Scientist: The target is a thioredoxin domain-containing protein: MSRVVSIKVVYAKWCPHCNPLTLEAMKKASSELGAKLELYDIDNPEQVKVADRLVEKYGEWSEDYVIPQVFFEYDDGKVEHVLTGQRTGVSATRQKIEELLKSEKYAKLKSAVQR

The starting minibinder is: QEGRVFVIYIRLRVEGRPERFSAGLFEYEDGRVVVILSERLKELLRRHPKFLKEVKRQIKNRVLATLEESGRELTESFRDFFERVLN

Folding the sequences together gives this model.
Amino acid sequence: MSRVVSIKVVYAKWCPHCNPLTLEAMKKASSELGAKLELYDIDNPEQVKVADRLVEKYGEWSEDYVIPQVFFEYDDGKVEHVLTGQRTGVSATRQKIEELLKSEKYAKLKSAVQR
Amino acid sequence: QEGRVFVIYIRLRVEGRPERFSAGLFEYEDGRVVVILSERLKELLRRHPKFLKEVKRQIKNRVLATLEESGRELTESFRDFFERVLN
């Protein structure tokens, strides 16, 4: 398992699933993994081009794609889709974030940073 | 705060170029629907009020489609809110 070098977050400022919920969680993950935090605002004309490409290539794409979507990029160049906001509610999105951060996979990623 | 969330992507031709803007649609279990416009969209409408009718149309269409999918009706409070906030 490679090291996470960046965390990429597709978001909007108006979205309570994104701001502050997912952004603060990924800020913590960025610190714990030693990974760069990259934010792509769908309401920024330049950043949205990157956001669309990330979701199209790695994420859950549709013409009305859901936000937030979060991706881990590894030092071997692989990109993994790790989170999508849950349409059912903010608490469901919070639960998915907690599941990610408490997962065995995430624990192993943290351990890889230590050594 | 519990409820379904959707992104509304509003597509307009601004000075001959296709542009995309976002708004959030929040559908609560009690049937209430709330729409939050992105700051970029609010700025567009401030500078170019001529787009207001089309923006309202696209938002309304998405809201109605969402309510139809869930078997719910549009509340009077949403109609009043939408018209007041955007006028």

All structures and effects here come from comparing computed predictions, not from measurements.

What does R11K do? In the binder's first strand, Arg11 hydrogen-bonds to the backbone of target Glu63.

Colleague: It is computed to be favorable, and this design becomes the parent. Lys11 only grazes Glu63, while binder Glu2 gains contact with target Gly89 and Val90, and binder Val5 adds a hydrogen bond to target Arg87. The benefit may lie in those distant adjustments.

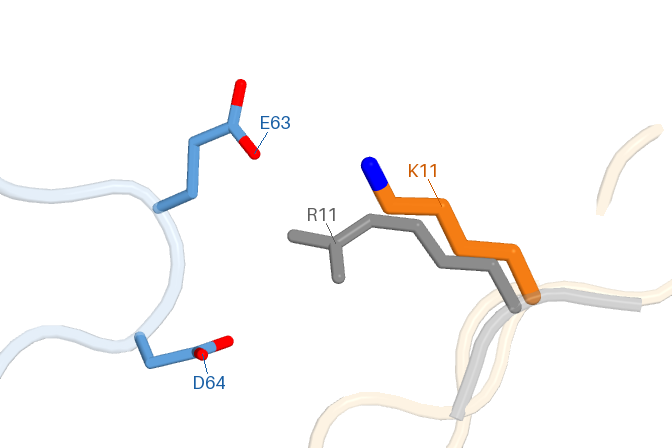
R11K beside target Glu63 and Asp64, with the old side chain gray, the new one orange and target residues blue. These views use one predicted model apiece and draw its polar contacts as dashes; a bond that most other predictions lack is treated as absent in the text.

Scientist: And F26Y? Phe26, in the second strand, rests against target Trp14 and Pro16.

Colleague: The predicted effect is negative. Tyr26 keeps the same partners, so the local contacts don't explain the cost of the added hydroxyl.

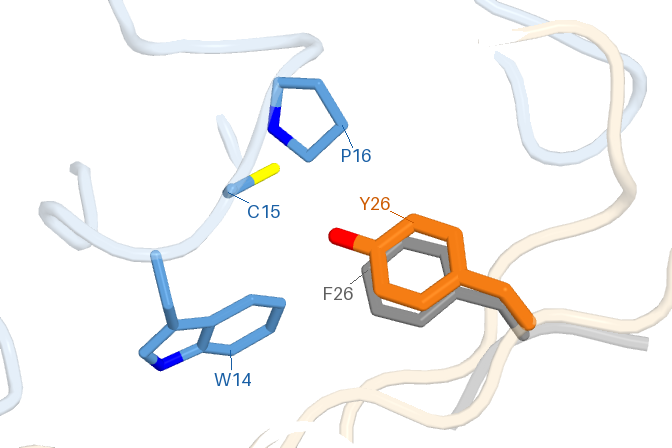
F26Y with target Trp14, Cys15 and Pro16.

Scientist: Arg62, in the binder's second helix, forms a salt bridge with target Asp64 but sits near the like charge of target Arg87. How does R62Y fare?

Colleague: It comes out behind in the prediction. Tyr62 hydrogen-bonds to Asp64 but cannot pair charges with it. That attraction probably matters more than relief from Arg87.

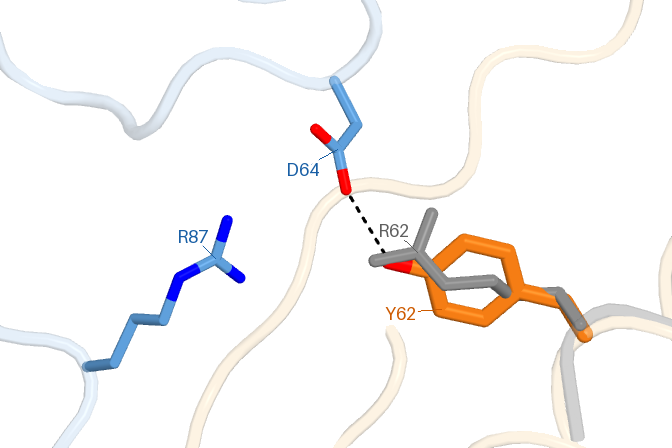
R62Y with target Asp64 and Arg87.

Scientist: What about G24V? Gly24, in the second strand, lies just within reach of target Trp14.

Colleague: It is computed to be strongly unfavorable, and the binder can no longer be placed reliably on the target. A branched side chain may not fit beside the tryptophan ring, though there are no dependable contacts to confirm that.

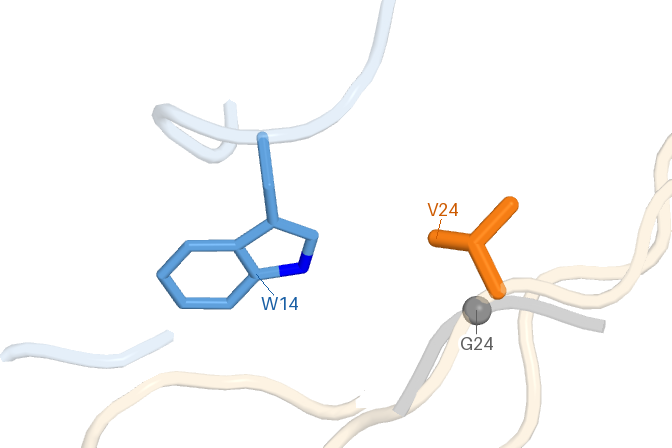
G24V with target Trp14.

Scientist: Take V5R+R40K. First-strand Val5 lies against target His17 and Arg87, pairing backbones with the latter, and first-helix Arg40 leans on target Pro45.

Colleague: That design falls far behind in the prediction. Arg5 adds hydrogen bonds to the backbones of target Ile67 and Gln86, but Lys40 leaves Pro45. Binder Phe6 also loses target Arg87, and binder Ser38 loses its packing against target Asp43. Either edit could be responsible.

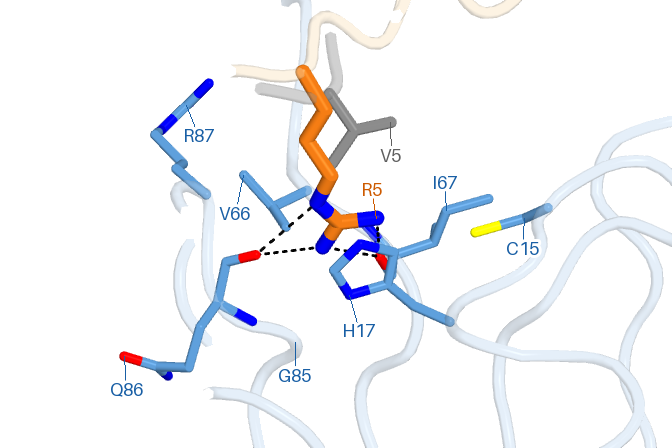
V5R amid target His17, Ile67, Gln86 and Arg87.

Scientist: And V5I+R20V? That changes the same valine along with second-strand Arg20, which forms a salt bridge with target Asp52.

Colleague: The predicted effect is large and negative. Ile5 preserves the valine's contacts, whereas Val20 makes no lasting contact with the target. The lost salt bridge is the likelier cause, although neither edit appears alone.

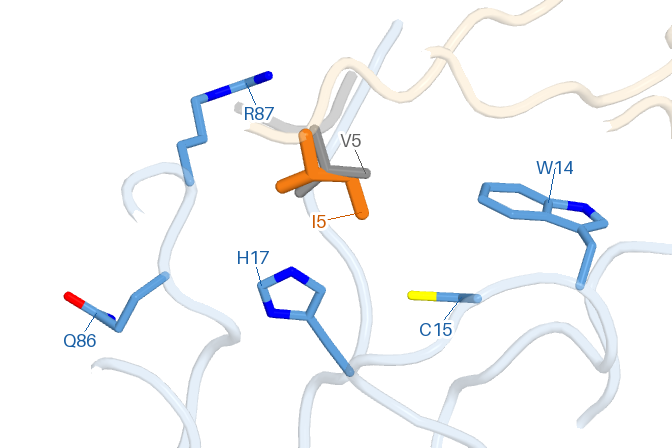
V5I near target Cys15, His17 and Arg87.

Scientist: What happens with Y9G+R62A? First-strand Tyr9 touches target Ile42, Glu63 and Asp64, and binder Arg62 pairs with that same Asp64.

Colleague: The pair is computed to be very unfavorable, with no trustworthy arrangement of the complex. Stripping both a ring and a positive charge from this patch plausibly removes too much support, and glycine may also loosen the strand.

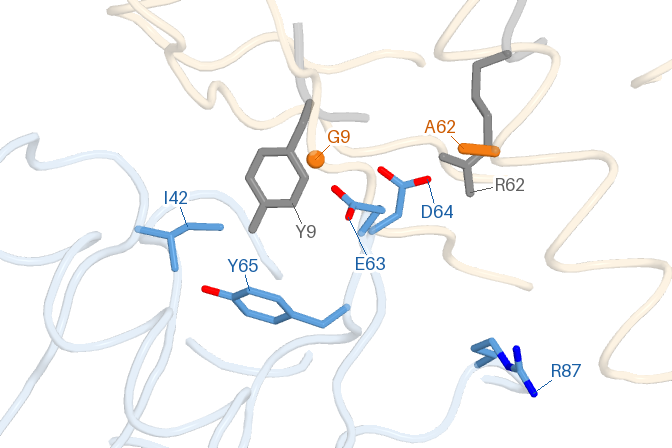
Y9G+R62A with target Ile42, Glu63, Asp64, Tyr65 and Arg87.

Scientist: Ser38 sits in a binder loop, against target Asp43. What does S38H do?

Colleague: In the prediction it ends up far behind. His38 still touches Asp43, but binder Glu2 loses a hydrogen bond to target Ser91, and binder Val5 loses one to target Arg87. The bulkier ring may shift how the whole binder sits.

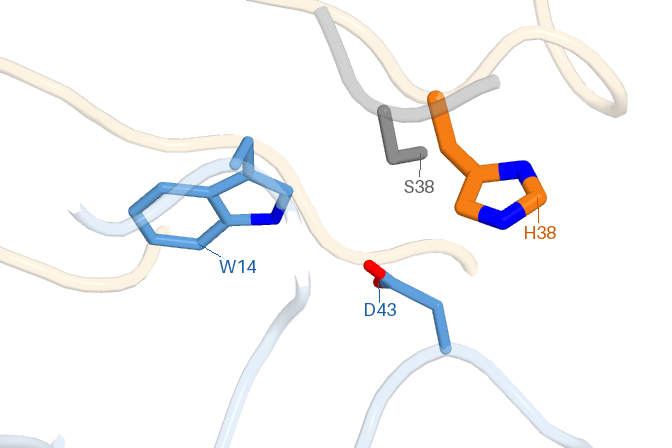
S38H with target Trp14 and Asp43.

Scientist: How about Y9F+R72E? Binder Tyr9 still meets target Ile42, Glu63 and Asp64, while Arg72, in a binder loop, has no regular partner on the target.

Colleague: The predicted effect is positive, making this the new parent. Phe9 fits against target Ile42, Asp64 and Tyr65, with a backbone hydrogen bond to Asp64, and Glu72 forms a salt bridge with target Arg87. Ring fit or charge matching could each help, and this design can't separate them.

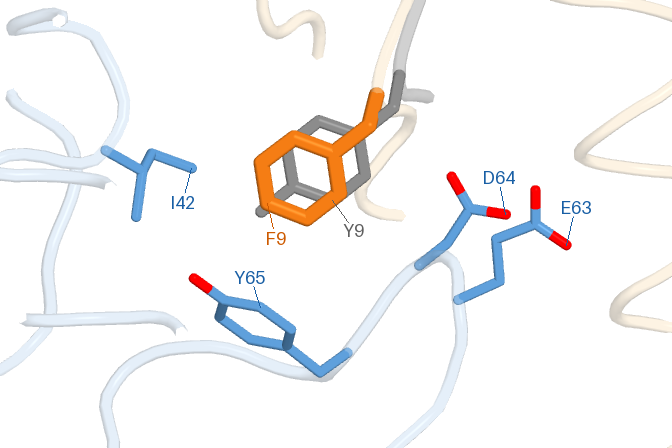
Y9F among target Ile42, Glu63, Asp64 and Tyr65.

Scientist: In this parent, binder Arg62 forms salt bridges with target Glu63 and Asp64. What is the effect of R62Y here?

Colleague: It is computed to be strongly unfavorable. Tyr62 merely rests against Asp64, and the parent's salt bridge from binder Lys11 to Glu63 disappears too. The penalty probably exceeds the earlier one because more charge pairing now depends on the arginine.

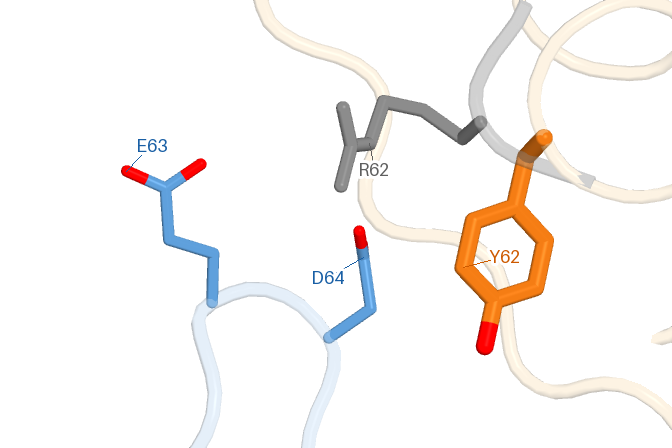
R62Y with target Glu63 and Asp64.

Scientist: And S38H+T66Y? Binder Ser38 now hydrogen-bonds to target Asp43, and second-helix Thr66 brushes target Asp64 and Arg87.

Colleague: This one comes out far behind in the prediction. His38 loses the hydrogen bond. Tyr66 engages Arg87, while binder Glu72 loses its salt bridge there. Since S38H is costly alone in the earlier parent, it may explain much of this, leaving the role of T66Y uncertain.

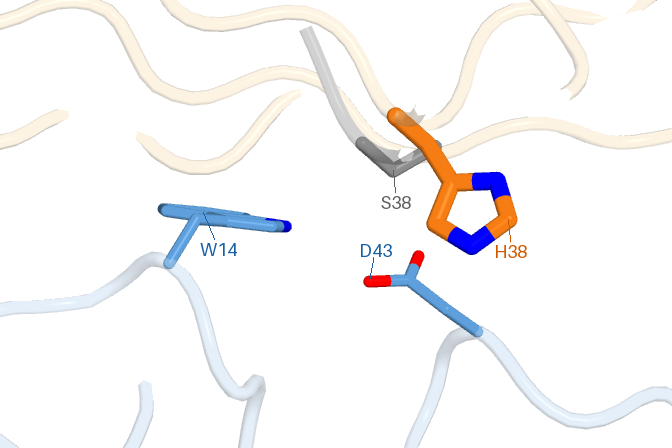
S38H beside target Trp14 and Asp43.

Scientist: Consider F9Y+G24V. Binder Phe9 lies against target Ile42, Asp64 and Tyr65, and binder Gly24 skims target Trp14.

Colleague: The predicted effect is strongly negative. Tyr9 keeps those contacts and adds a hydrogen bond to the Tyr65 backbone. Val24 presses against Trp14, while binder Ser22, Phe26 and Ser38 each lose packing. Crowding by valine seems likely, given how G24V fares alone.

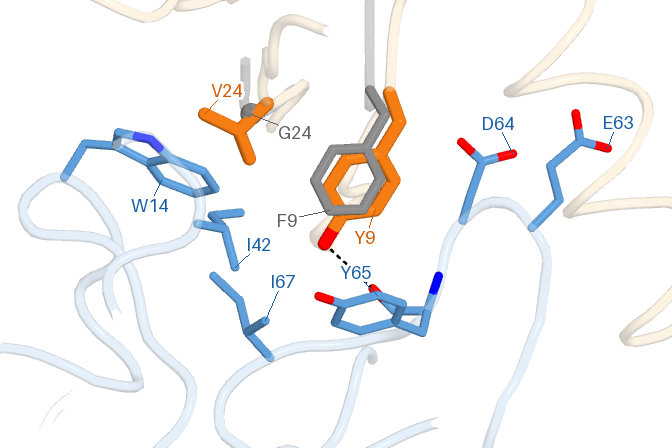
F9Y+G24V with target Trp14, Ile42, Asp64 and Tyr65.

Scientist: What does E72A do, given the salt bridge from binder Glu72 to target Arg87?

Colleague: The prediction is essentially unchanged, and the parent keeps Glu72. Ala72 has no stable target contact, so that bridge looks dispensable. This points toward Y9F as the source of the earlier gain, though removing Arg72 might also have helped.

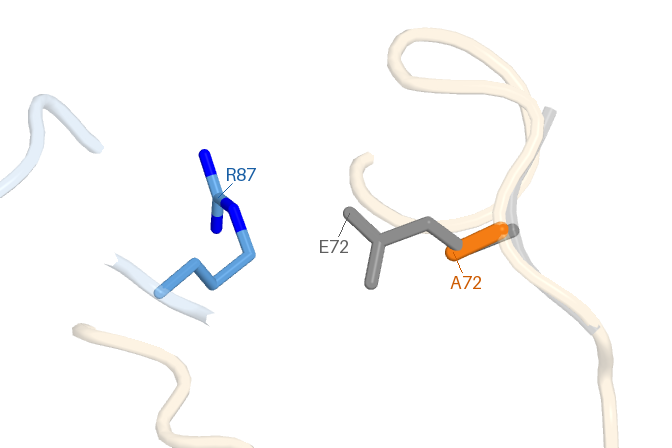
E72A with target Arg87.

Scientist: And E2H? Glu2, in the binder's opening loop, hydrogen-bonds to the backbone and side chain of target Ser91.

Colleague: That edit is computed to be unfavorable. His2 gives up those bonds and makes only glancing contact with target Thr88. A carboxylate is probably the better acceptor for the serine's hydrogen-bond donors.

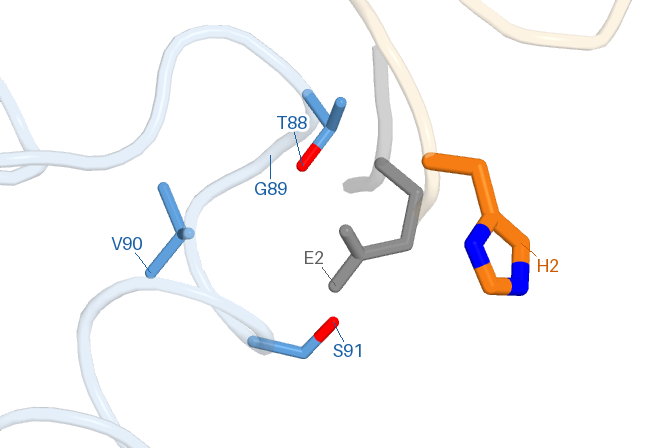
E2H near target Thr88, Gly89, Val90 and Ser91.

Scientist: What about V5M? Binder Val5 still touches target His17 and Arg87 and pairs with the Arg87 backbone.

Colleague: It comes out ahead in the prediction and becomes the parent. Met5 keeps His17 and the backbone pairing, reaches target Cys15, and adds a hydrogen bond from its backbone to Arg87. A long, flexible, nonpolar side chain seems to fill this spot more fully.

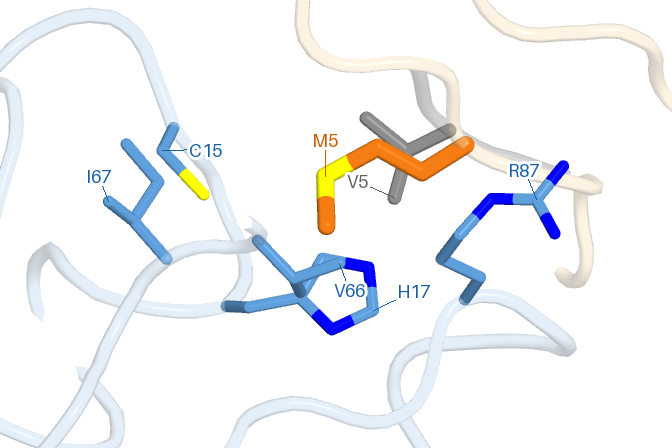
V5M amid target Cys15, His17, Val66, Ile67 and Arg87.

Scientist: Binder Phe9 now touches target Ile42, Glu63, Asp64 and Tyr65. How does F9R compare?

Colleague: It is computed to be about neutral, so Phe9 stays. Arg9 retains Asp64 and Tyr65, loses Ile42 and Glu63, and forms a salt bridge with target Asp52. The new charge pair may offset the lost packing.

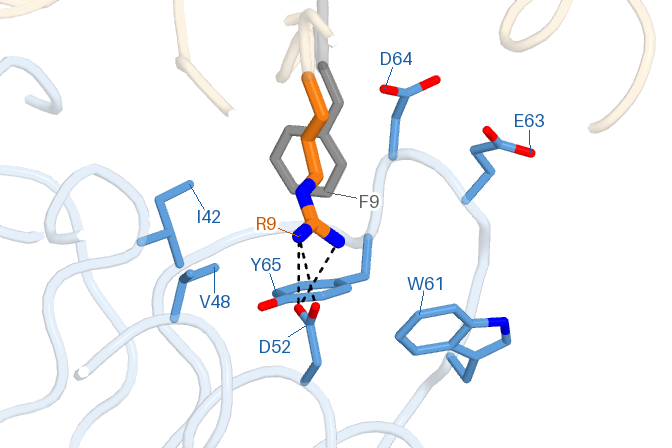
F9R with target Ile42, Asp52, Glu63, Asp64 and Tyr65.

Scientist: Ile36, in the binder's third strand, sits against target Trp14. What of I36M?

Colleague: The prediction puts it level with the parent, which is retained. Met36 also contacts Trp14, suggesting that either hydrophobic shape serves.

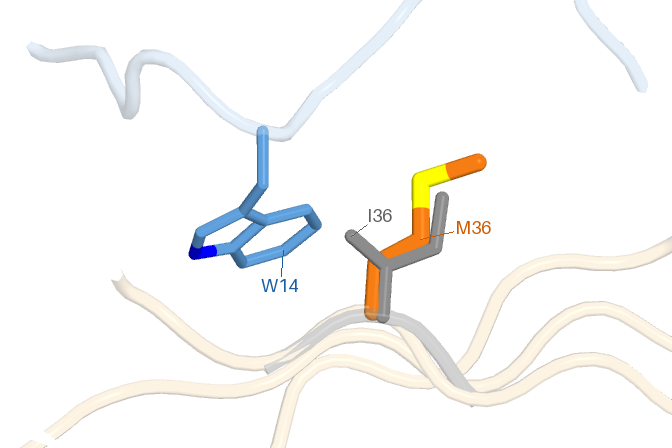
I36M with target Trp14.

Scientist: And F21Y+G24A? In the second strand, Phe21 only brushes target Asp43, as Gly24 does target Trp14.

Colleague: There is little predicted change, and neither edit is carried forward. Tyr21 makes no consistent target contact. Ala24 meets Trp14 while binder Phe26 loses it, perhaps an even trade. There appears to be room at position 24 for a methyl group, though not for valine's branch.

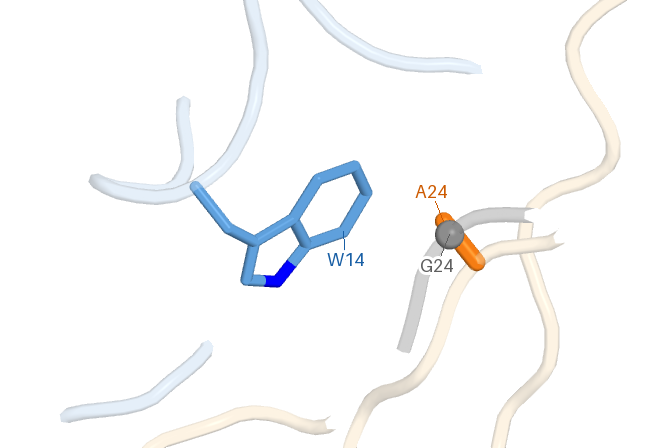
G24A with target Trp14.

Scientist: What does V34R do? Third-strand Val34 has no persistent contact with the target.

Colleague: The computed effect is roughly neutral, and the parent stands. Arg34 finds no partner either, presumably because it lies outside the interface.

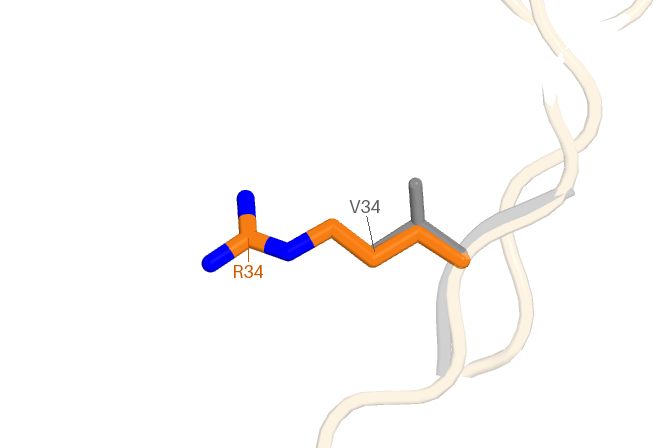
V34R, with no target residue close enough to be drawn.

Scientist: Which design is best overall?

Colleague: The one carrying V5M+Y9F+R11K+R72E, which comes out far ahead of the start and has a confidently predicted interface. Its sequence is: QEGRMFVIFIKLRVEGRPERFSAGLFEYEDGRVVVILSERLKELLRRHPKFLKEVKRQIKNRVLATLEESGEELTESFRDFFERVLN

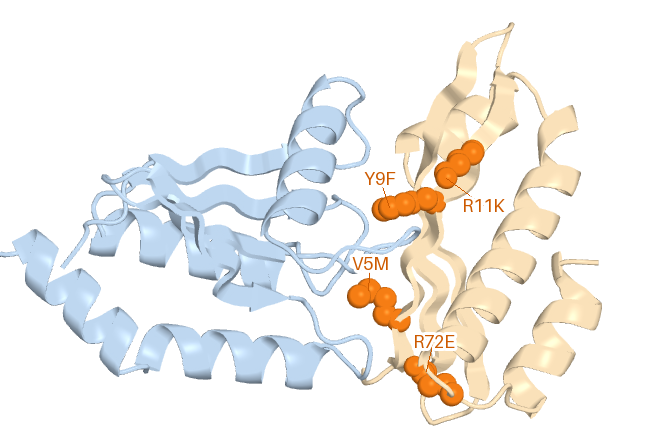
The whole final complex, with the target pale blue, the binder pale orange and side chains that differ from the start as orange spheres.

Scientist: So what does this target want from a binder?

Colleague: The predictions favor a first strand that pairs with the backbone of target Arg87, with methionine at binder position 5 reaching target Cys15 and His17. At binder position 9 they favor a large side chain along target Asp64 and Tyr65, with phenylalanine and arginine doing about equally well.

They also favor positive charge facing the target's acids: binder Arg62 at Glu63 and Asp64, lysine over arginine at position 11, and probably Arg20 at Asp52. Binder Glu2 suits target Ser91, while the salt bridge from binder Glu72 seems optional. Around target Trp14, the preferred binder has phenylalanine at 26, isoleucine or methionine at 36, and glycine or alanine at 24, with a small serine at 38 beside target Asp43.

The predictions argue against valine at binder position 24, histidine at 2 or 38, and tyrosine at 26 or 62.